Biochemist: The target is an ATP-cone domain-containing protein, and the site mixes greasy side chains with acids and bases. How does a binder cover the greasy ones without stranding the charges away from water?

The target sequence: MEIIKKDGRIESFNEKKLSTSIENSARDNEIYLNKSDLNFLVGYIENMIKDLRKDNSKTSSYEIKGLVIEALIVNGFKNILDKYLGLNN

The starting design, an 88-residue minibinder: GMTIEEKISKILKLIKRTSKLAAEKSDKDMAEIDELIFNAQKQFYEALELLGKGKNEEASKLLQSILEQYREIDKKFGFPEVDYNNPN

The two are predicted to dock like this:
């Protein structure tokens, strides 16, 4: 799966990079996020991308970020959103 | 008008609906729509924070503004009209 950047550049989607980003956001909020929760969140986001882009191998960095926001809110992890979004405490 | 809970429910449905419609557009238009959705979702998080602080009127106004942003996306990109005053 490929990511279309705002300037039109294309880069490969990396599931591990997404997982690391979510894990870092939890750690920066001093919140424990076990491996099972992390795998569930990444899988939830991947399933949303697949549902939205079934016949299209491309997504955008903004779509991924938006799906992460939705996933964190819906699954009860909104307490890590400020660090994920880069907001000051 | 809709209640705060109804606005929240509608916005969650609109995220998925509008993202699916964006996939049918050019790569450039899809990226633009996705940026607009992302910015709306940041405001949605801010509205939830306002509710947590008991600032219900401010949260309701922000949620209403988000609904209008989705209406404007539909107009700009020619998506089918949706009743933004109906929580379903």
């Amino acid at each position: 799966m490929e990511i279309i950047k705002k300037d039109g550049r294309i880069e490969s989607f990396n599931e591990k990079k997404l997982s690391t980003s979510i894990e870092n956001s939890a750690r920066d909020n001093e919140i424990y996020l076990n491996k099972s929760d992390l795998n569930f969140l990444v899988g939830y986001i991947e399933n949303m991308i697949k549902d939205l882009r079934k016949d299209n191998s491309k997504t955008s960095s903004y779509e991924i970020k938006g799906l992460v926001i939705e996933a964190l809110i819906v699954n009860g992890f909104k307490n890590i959103l400020d660090k994920y979004l880069g907001l000051n405490n | 008008g809709m209640t705060i809970e109804e606005k929240i429910s509608k916005i969650l449905k609109l995220i998925k609906r509008t993202s699916k419609l964006a996939a049918e557009k050019s790569d450039k238009d899809m990226a633009e729509i996705d940026e607009l959705i992302f910015n709306a979702q940041k405001q949605f998080y801010e509205a939830l924070e306002l509710l947590g602080k008991g600032k219900n009127e401010e949260a309701s106004k922000l949620l209403q503004s988000i609904l209008e942003q989705y209406r404007e996306i539909d107009k700009k990109f020619g998506f089918p009209e949706v009743d933004y005053n109906n929580p379903n």

Structural biologist: We can compare each variant with the current lead, initially that starting design. No binder here has been made or tested; structures and outcomes alike are predictions.

Biochemist: With glutamate in place of the binder's Ala23 and tyrosine in place of its Glu35, is binding tightened or loosened?

Structural biologist: Loosened, the prediction says. Ala23, on the first helix, rests against target Arg53, while Glu35, on the second, touches and hydrogen-bonds to target Tyr62. The variant has no reliable bound structure, and neither change can be blamed alone.

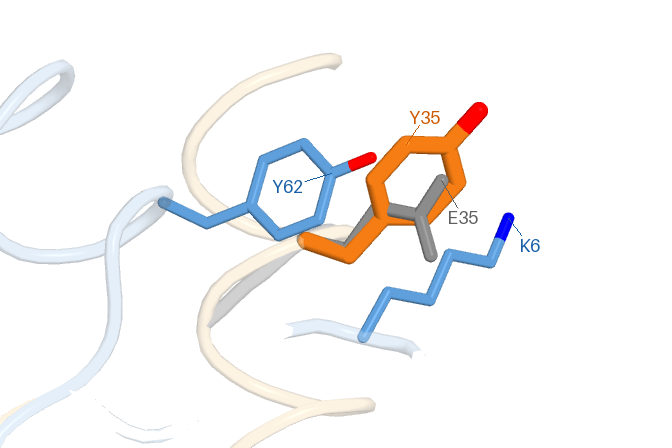
Tyrosine (orange) in place of binder Glu35 (gray), overlaid on the earlier pose, with target Lys6 and Tyr62 (blue). In every panel, a dashed line is a polar contact in that particular model; the text counts only contacts that most of the models share.

Biochemist: If glutamine goes in place of binder Met30, is the complex more or less stable?

Structural biologist: Less stable, as modelled. Met30, on the second helix, lies against target Arg53 and Thr59. Glutamine's placement is uncertain, but a polar amide may replace that flexible, nonpolar packing poorly.

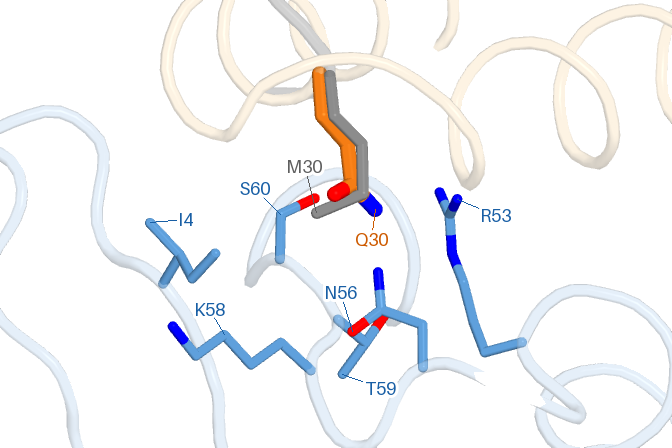
Glutamine in place of binder Met30, overlaid on the earlier pose, with target Arg53 and Thr59.

Biochemist: Does the variant with tyrosine in place of binder Asp34 bind less or more avidly?

Structural biologist: Less avidly, by prediction. This second-helix aspartate forms a salt bridge with target Arg53 and a hydrogen bond with target Ser60. Those may outweigh its closeness to the target's negative Glu63, though tyrosine's contacts are unresolved.

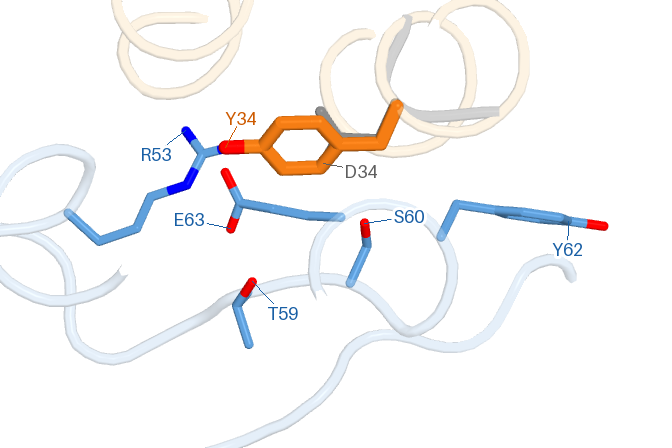
Tyrosine in place of binder Asp34, overlaid on the earlier pose, with target Arg53, Ser60 and Glu63.

Biochemist: Might valine in place of binder Ile15 give poorer binding?

Structural biologist: Yes, poorer binding is expected. Ile15, on the first helix, only grazes target Glu70, and the variant cannot be positioned reliably. So faint a contact does not explain the loss.

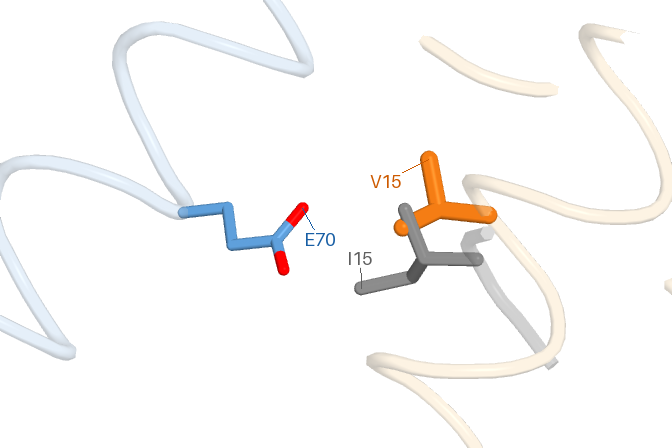
Valine in place of binder Ile15, with target Glu70.

Biochemist: Can the variant with leucine in place of binder Phe44 out-bind the current lead?

Structural biologist: No, it is predicted to fall short. Phe44, on the second helix, makes a hydrophobic contact with target Ile73. Leucine is hydrophobic too, and without a trustworthy structure the cause stays open.

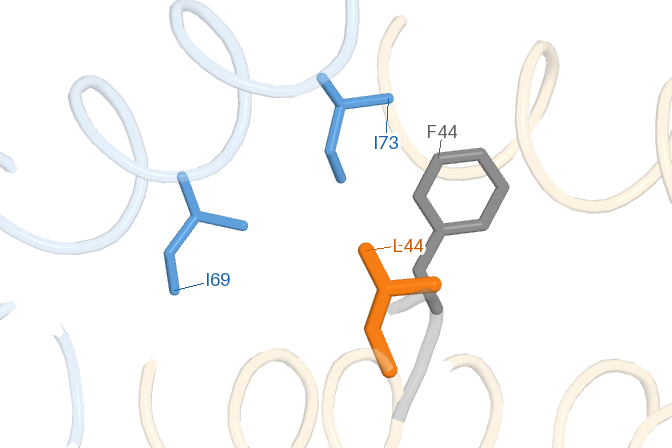
Leucine in place of binder Phe44, with target Ile69 and Ile73.

Biochemist: Where does isoleucine in place of binder Ala23 stand relative to the current lead?

Structural biologist: Behind it in predicted binding. Alanine's methyl group fits against target Arg53; where isoleucine would sit is unclear. Space may be tight here, which would also fit the earlier variant carrying glutamate.

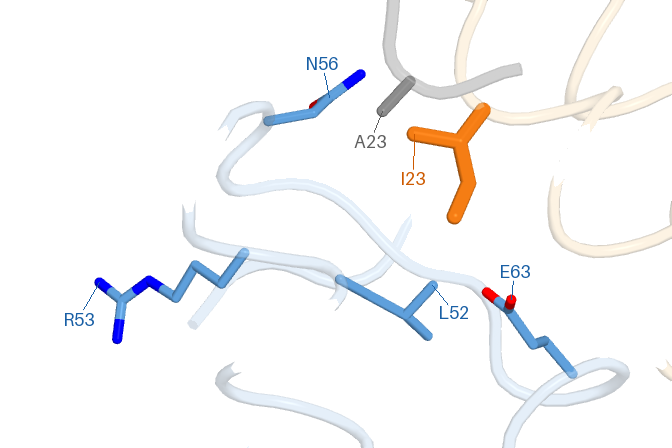
Isoleucine in place of binder Ala23, with target Leu52, Arg53 and Asn56.

Biochemist: Does phenylalanine in place of binder Gln41 tighten or loosen binding?

Structural biologist: It loosens it, going by the model. Gln41, on the second helix, hydrogen-bonds to the backbone of target Gly66 and touches target Ile69. A phenyl ring cannot make that bond and may crowd the target helix, although no dependable structure shows this.

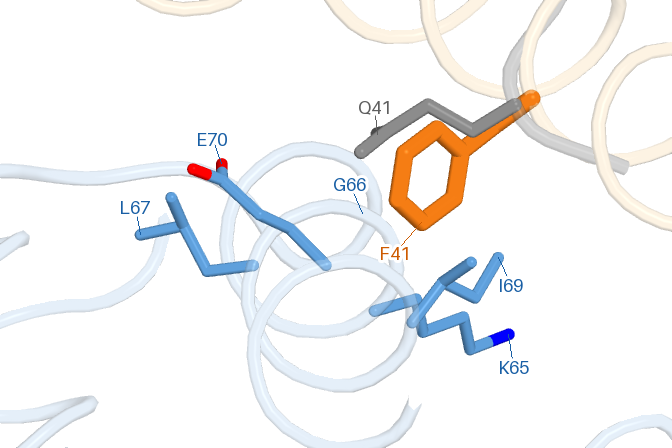
Phenylalanine in place of binder Gln41, overlaid on the earlier pose, with target Gly66 and Ile69.

Biochemist: Would tyrosine in place of binder Met30 make the complex more or less stable?

Structural biologist: Less stable, by computation, with the bound arrangement uncertain. Methionine can bend to fit target Arg53 and Thr59, as a rigid ring perhaps cannot.

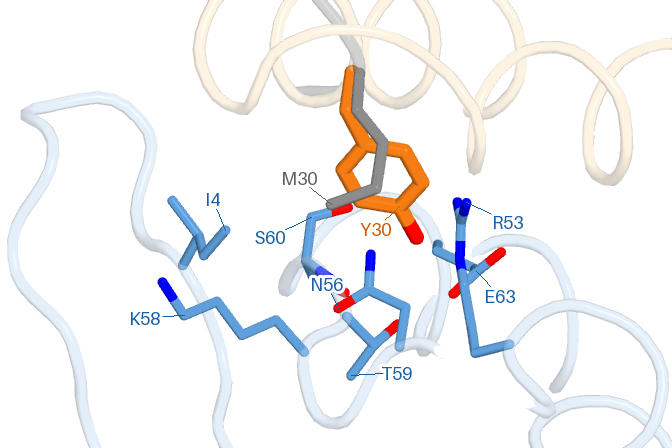
Tyrosine in place of binder Met30, overlaid on the earlier pose, with target Arg53 and Thr59.

Biochemist: With glutamine in place of Met30 and histidine in place of Phe38, does the binder hold on less or more avidly?

Structural biologist: Less avidly, the model suggests. Phe38, on the second helix, nestles among target Tyr62, Lys65, Ile69 and Leu85. The more polar histidine may suit that patch poorly, but its contacts are unknown, and the glutamine change is already unfavorable alone.

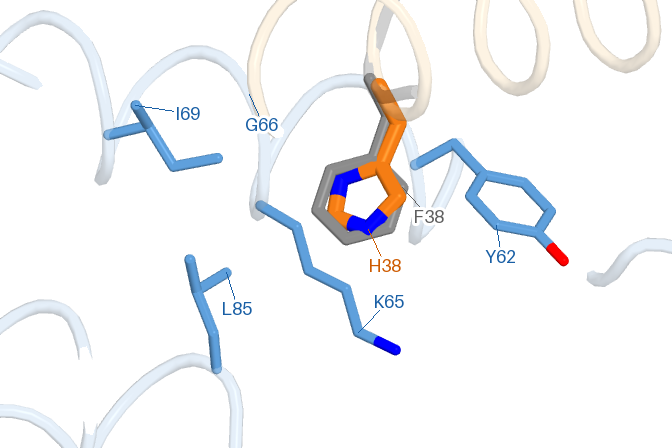
Histidine in place of binder Phe38, overlaid on the earlier pose, with target Tyr62, Lys65, Ile69 and Leu85.

Biochemist: Might glutamate in place of binder Met30 weaken binding?

Structural biologist: Yes, weaker binding is expected. An acid could in principle pair with target Arg53, but no credible pose emerges. With glutamine and tyrosine also behind, I infer that packing against target Arg53 and Thr59 favors a pliable, nonpolar chain.

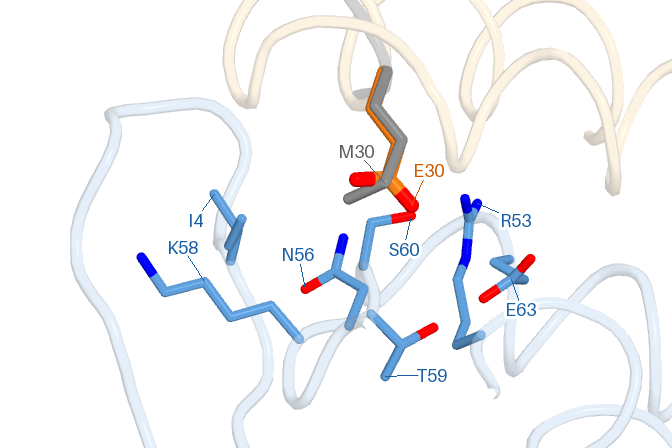
Glutamate in place of binder Met30, overlaid on the earlier pose, with target Arg53, Lys58 and Thr59.

Biochemist: Can phenylalanine in place of binder Lys42 beat the current lead?

Structural biologist: No, its computed binding falls short, so the starting design remains the current lead. Lys42, on the second helix, just brushes target Ile69 and Leu85. The ring cannot be placed with confidence, and those greasy neighbors do not explain the result.

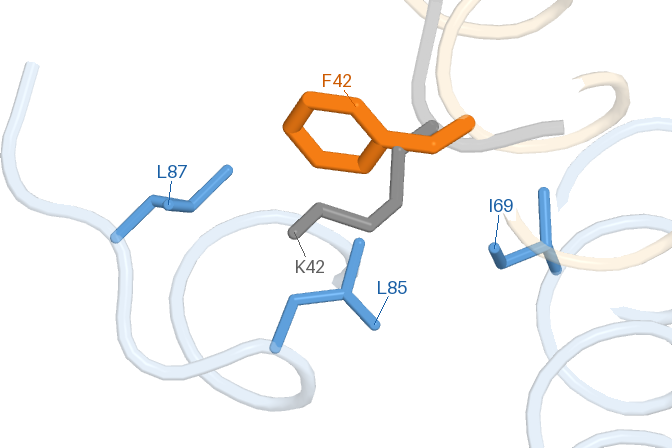
Phenylalanine in place of binder Lys42, with target Ile69, Leu85 and Leu87.

Biochemist: Where does the variant with lysine in place of binder Glu49 stand?

Structural biologist: Ahead in predicted binding, and it becomes the current lead. Glu49, late in the second helix, has no lasting partner on the target, whereas lysine forms a salt bridge with target Asp82. Binder Tyr45 also gains contact with target Leu85. Turning an acid into a base near a target acid plausibly accounts for the gain.

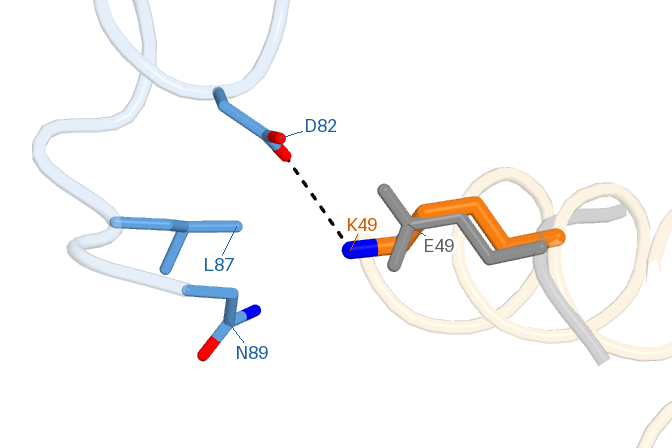
Lysine in place of binder Glu49, with target Asp82, Leu87 and Asn89.

Biochemist: With leucine in place of binder Ala31, is binding tightened or loosened?

Structural biologist: Greatly tightened, the prediction says. This second-helix alanine scarcely reaches target Ile4, Lys5, Ser60 and Tyr62. Leucine settles against that isoleucine and tyrosine, probably filling a gap and burying nonpolar surface. Binder Ser19 also gains hydrogen bonds to target Arg53 and Glu63. The current lead now carries Leu31 and Lys49.

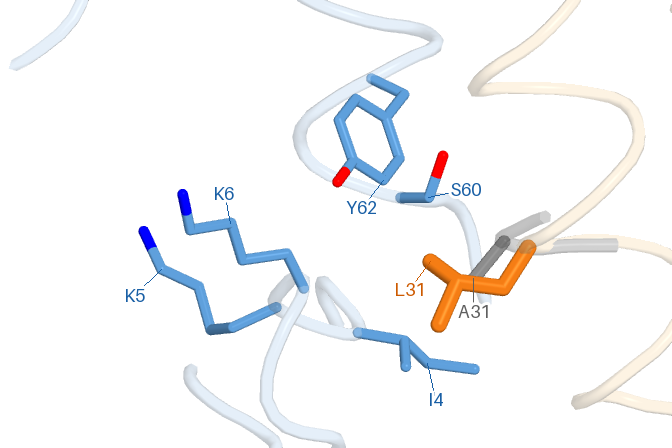
Leucine in place of binder Ala31, with target Ile4, Lys5, Ser60 and Tyr62.

Biochemist: If arginine goes in place of binder Lys20, is the complex more or less stable?

Structural biologist: About equally stable, as modelled. From the first helix, either base pairs with target Asp51 and leans on target Leu52. A positive charge on a long chain seems sufficient, and Lys20 stays.

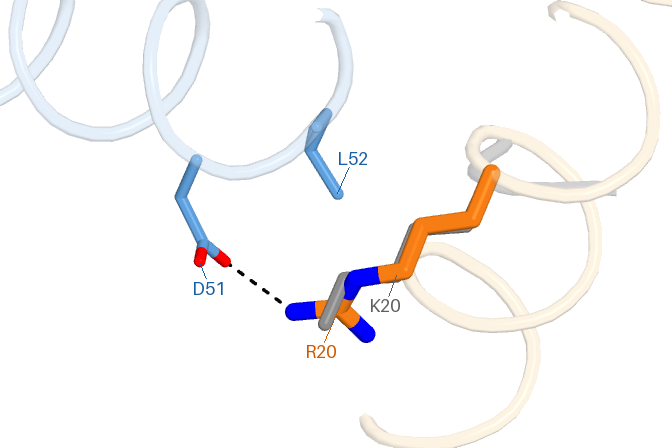
Arginine in place of binder Lys20, with target Asp51 and Leu52.

Biochemist: Does the variant with asparagine in place of binder Asp27 bind less or more avidly?

Structural biologist: About equally avidly, by prediction, so the change is not kept. Early in the second helix, Asp27 touches target Ile4 and forms a salt bridge with target Lys58. Asparagine keeps the packing and hydrogen-bonds to that lysine instead. Binder Met30 and Leu31 gain contacts with target Ile4 and Lys5, respectively. Either the charge matters little or the new contacts compensate.

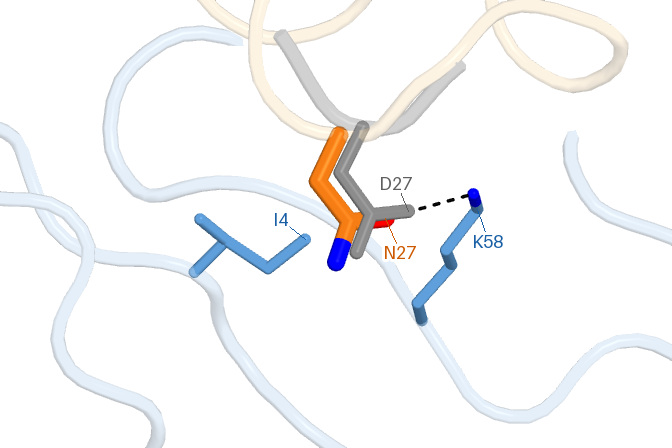
Asparagine in place of binder Asp27, with target Ile4 and Lys58.

Biochemist: Might the binder do more poorly with aspartate in place of Ala22 and tryptophan in place of Asp34?

Structural biologist: Yes, poorer binding is expected, and neither change is kept. On the first helix, Asp22 turns alanine's glancing contact with target Arg53 into a salt bridge. Trp34 lies against target Tyr62 and Glu63, hydrogen-bonding to the latter, but gives up aspartate's bonds to target Arg53 and Ser60. Binder Ala23 and Met30 also lose their packing against that arginine, and binder Glu35 loses its hydrogen bond to target Tyr62. The new contacts apparently fail to repay the disrupted network, though the two changes cannot be separated.

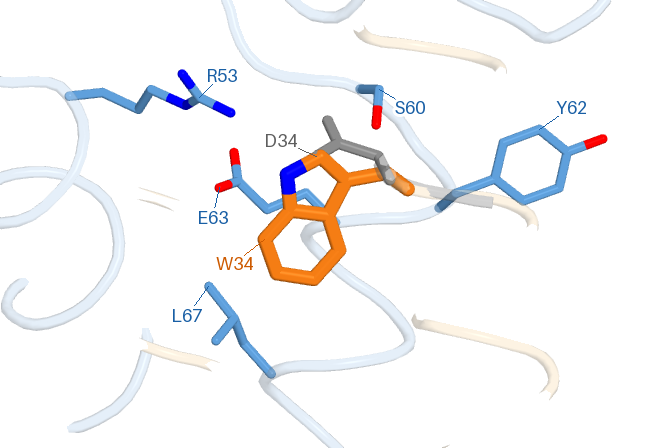
Tryptophan in place of binder Asp34, with target Arg53, Ser60, Tyr62 and Glu63.

Biochemist: With arginine in place of Ile15 and glutamate in place of Asp27, can the binder out-bind the current lead?

Structural biologist: Yes, the model says it can, and both changes carry forward. Where isoleucine only skims target Glu70, arginine lies against it and forms a salt bridge. Glu27 keeps the contact with target Ile4 and the bridge to target Lys58, and its longer chain adds packing against that lysine. Target Glu70 also gains a hydrogen bond from binder Gln41 and loses a bridge to binder Lys16. Better reach toward opposite charges may help, but neither change can claim the credit alone.

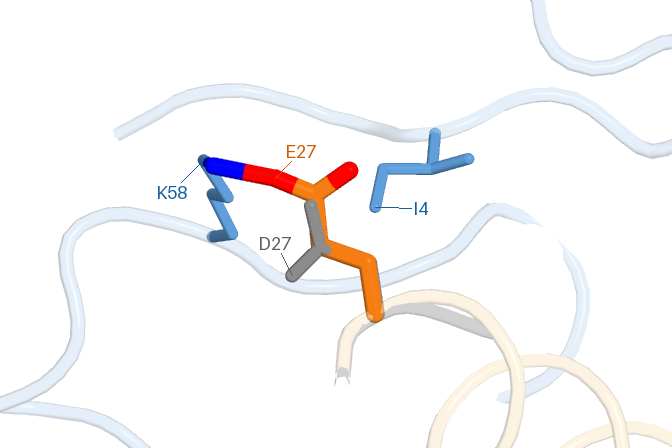
Glutamate in place of binder Asp27, with target Ile4 and Lys58.

Biochemist: Where does serine in place of binder Gln41 stand against the current lead?

Structural biologist: About level in predicted binding, so Gln41 stays. Serine still touches target Ile69 but loses the contact with target Gly66 and the hydrogen bond to target Glu70. Binder Arg15 trades packing against target Glu70 for target Leu67, and gains a salt bridge and a backbone hydrogen bond with target Glu63. That rearrangement may offset the losses.

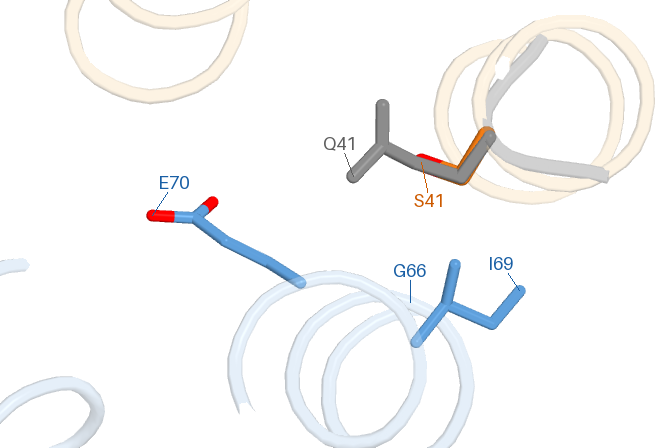
Serine in place of binder Gln41, with target Gly66, Ile69 and Glu70.

Biochemist: With leucine in place of Phe44, this time in the current lead, is binding tightened or loosened?

Structural biologist: Seemingly neither, as computed, and Phe44 stays. Both side chains rest on target Ile73. The same change sets the starting design back, so perhaps an interface with more support elsewhere tolerates it better.

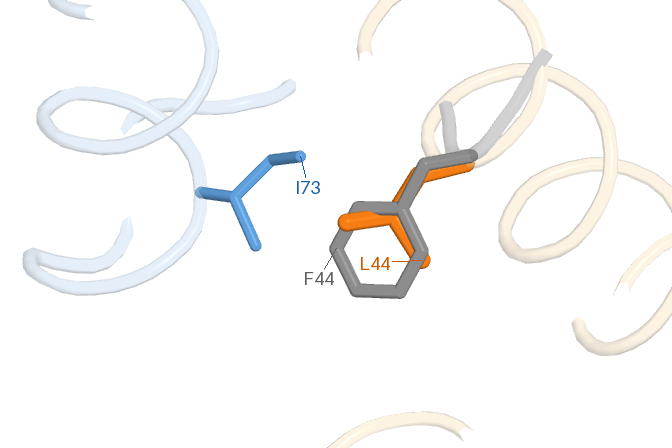
Leucine in place of binder Phe44, with target Ile73.

Biochemist: Which design comes out best overall?

Structural biologist: The one carrying Arg15, Glu27, Leu31 and Lys49. It is predicted to bind far better than the start, with a confidently modelled interface.

Its sequence: GMTIEEKISKILKLRKRTSKLAAEKSEKDMLEIDELIFNAQKQFYEALKLLGKGKNEEASKLLQSILEQYREIDKKFGFPEVDYNNPN

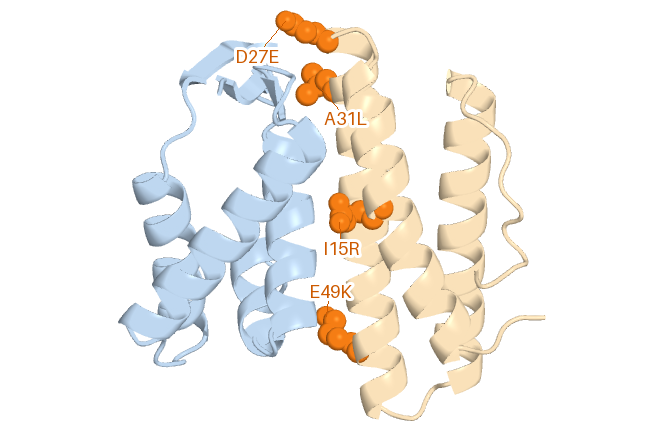
The final complex, with the target pale blue, the binder pale orange and side chains that differ from the start as orange spheres.

Biochemist: What does this target want from a binder?

Structural biologist: The predictions favor hydrophobic packing along the binder's second helix. That means leucine at 31 against target Ile4 and Tyr62, a large gain from one change, and flexible methionine at 30 against target Arg53 and Thr59. Binder Phe38 and Tyr45 cover the patch around target Leu85, while binder Phe44 and Leu48 cover target Ile73.

Around that packing they favor complementary charges: bases at binder positions 15, 20 and 49, facing target Glu70, Asp51 and Asp82, and acids at 27 and 34, facing target Lys58 and Arg53. The evidence for binder Arg15 and Glu27 is joint, and neutral asparagine matches aspartate at 27.

They also favor keeping binder position 23 small and 41 polar. The changes to avoid are aromatic rings at binder positions 30, 34, 41 and 42, polar replacements for its Met30, and new contacts bought at the cost of the network around target Arg53. Most of those warnings come from uncertain structures on the starting design, and binder position 44 shows that tolerance can depend on the rest of the interface.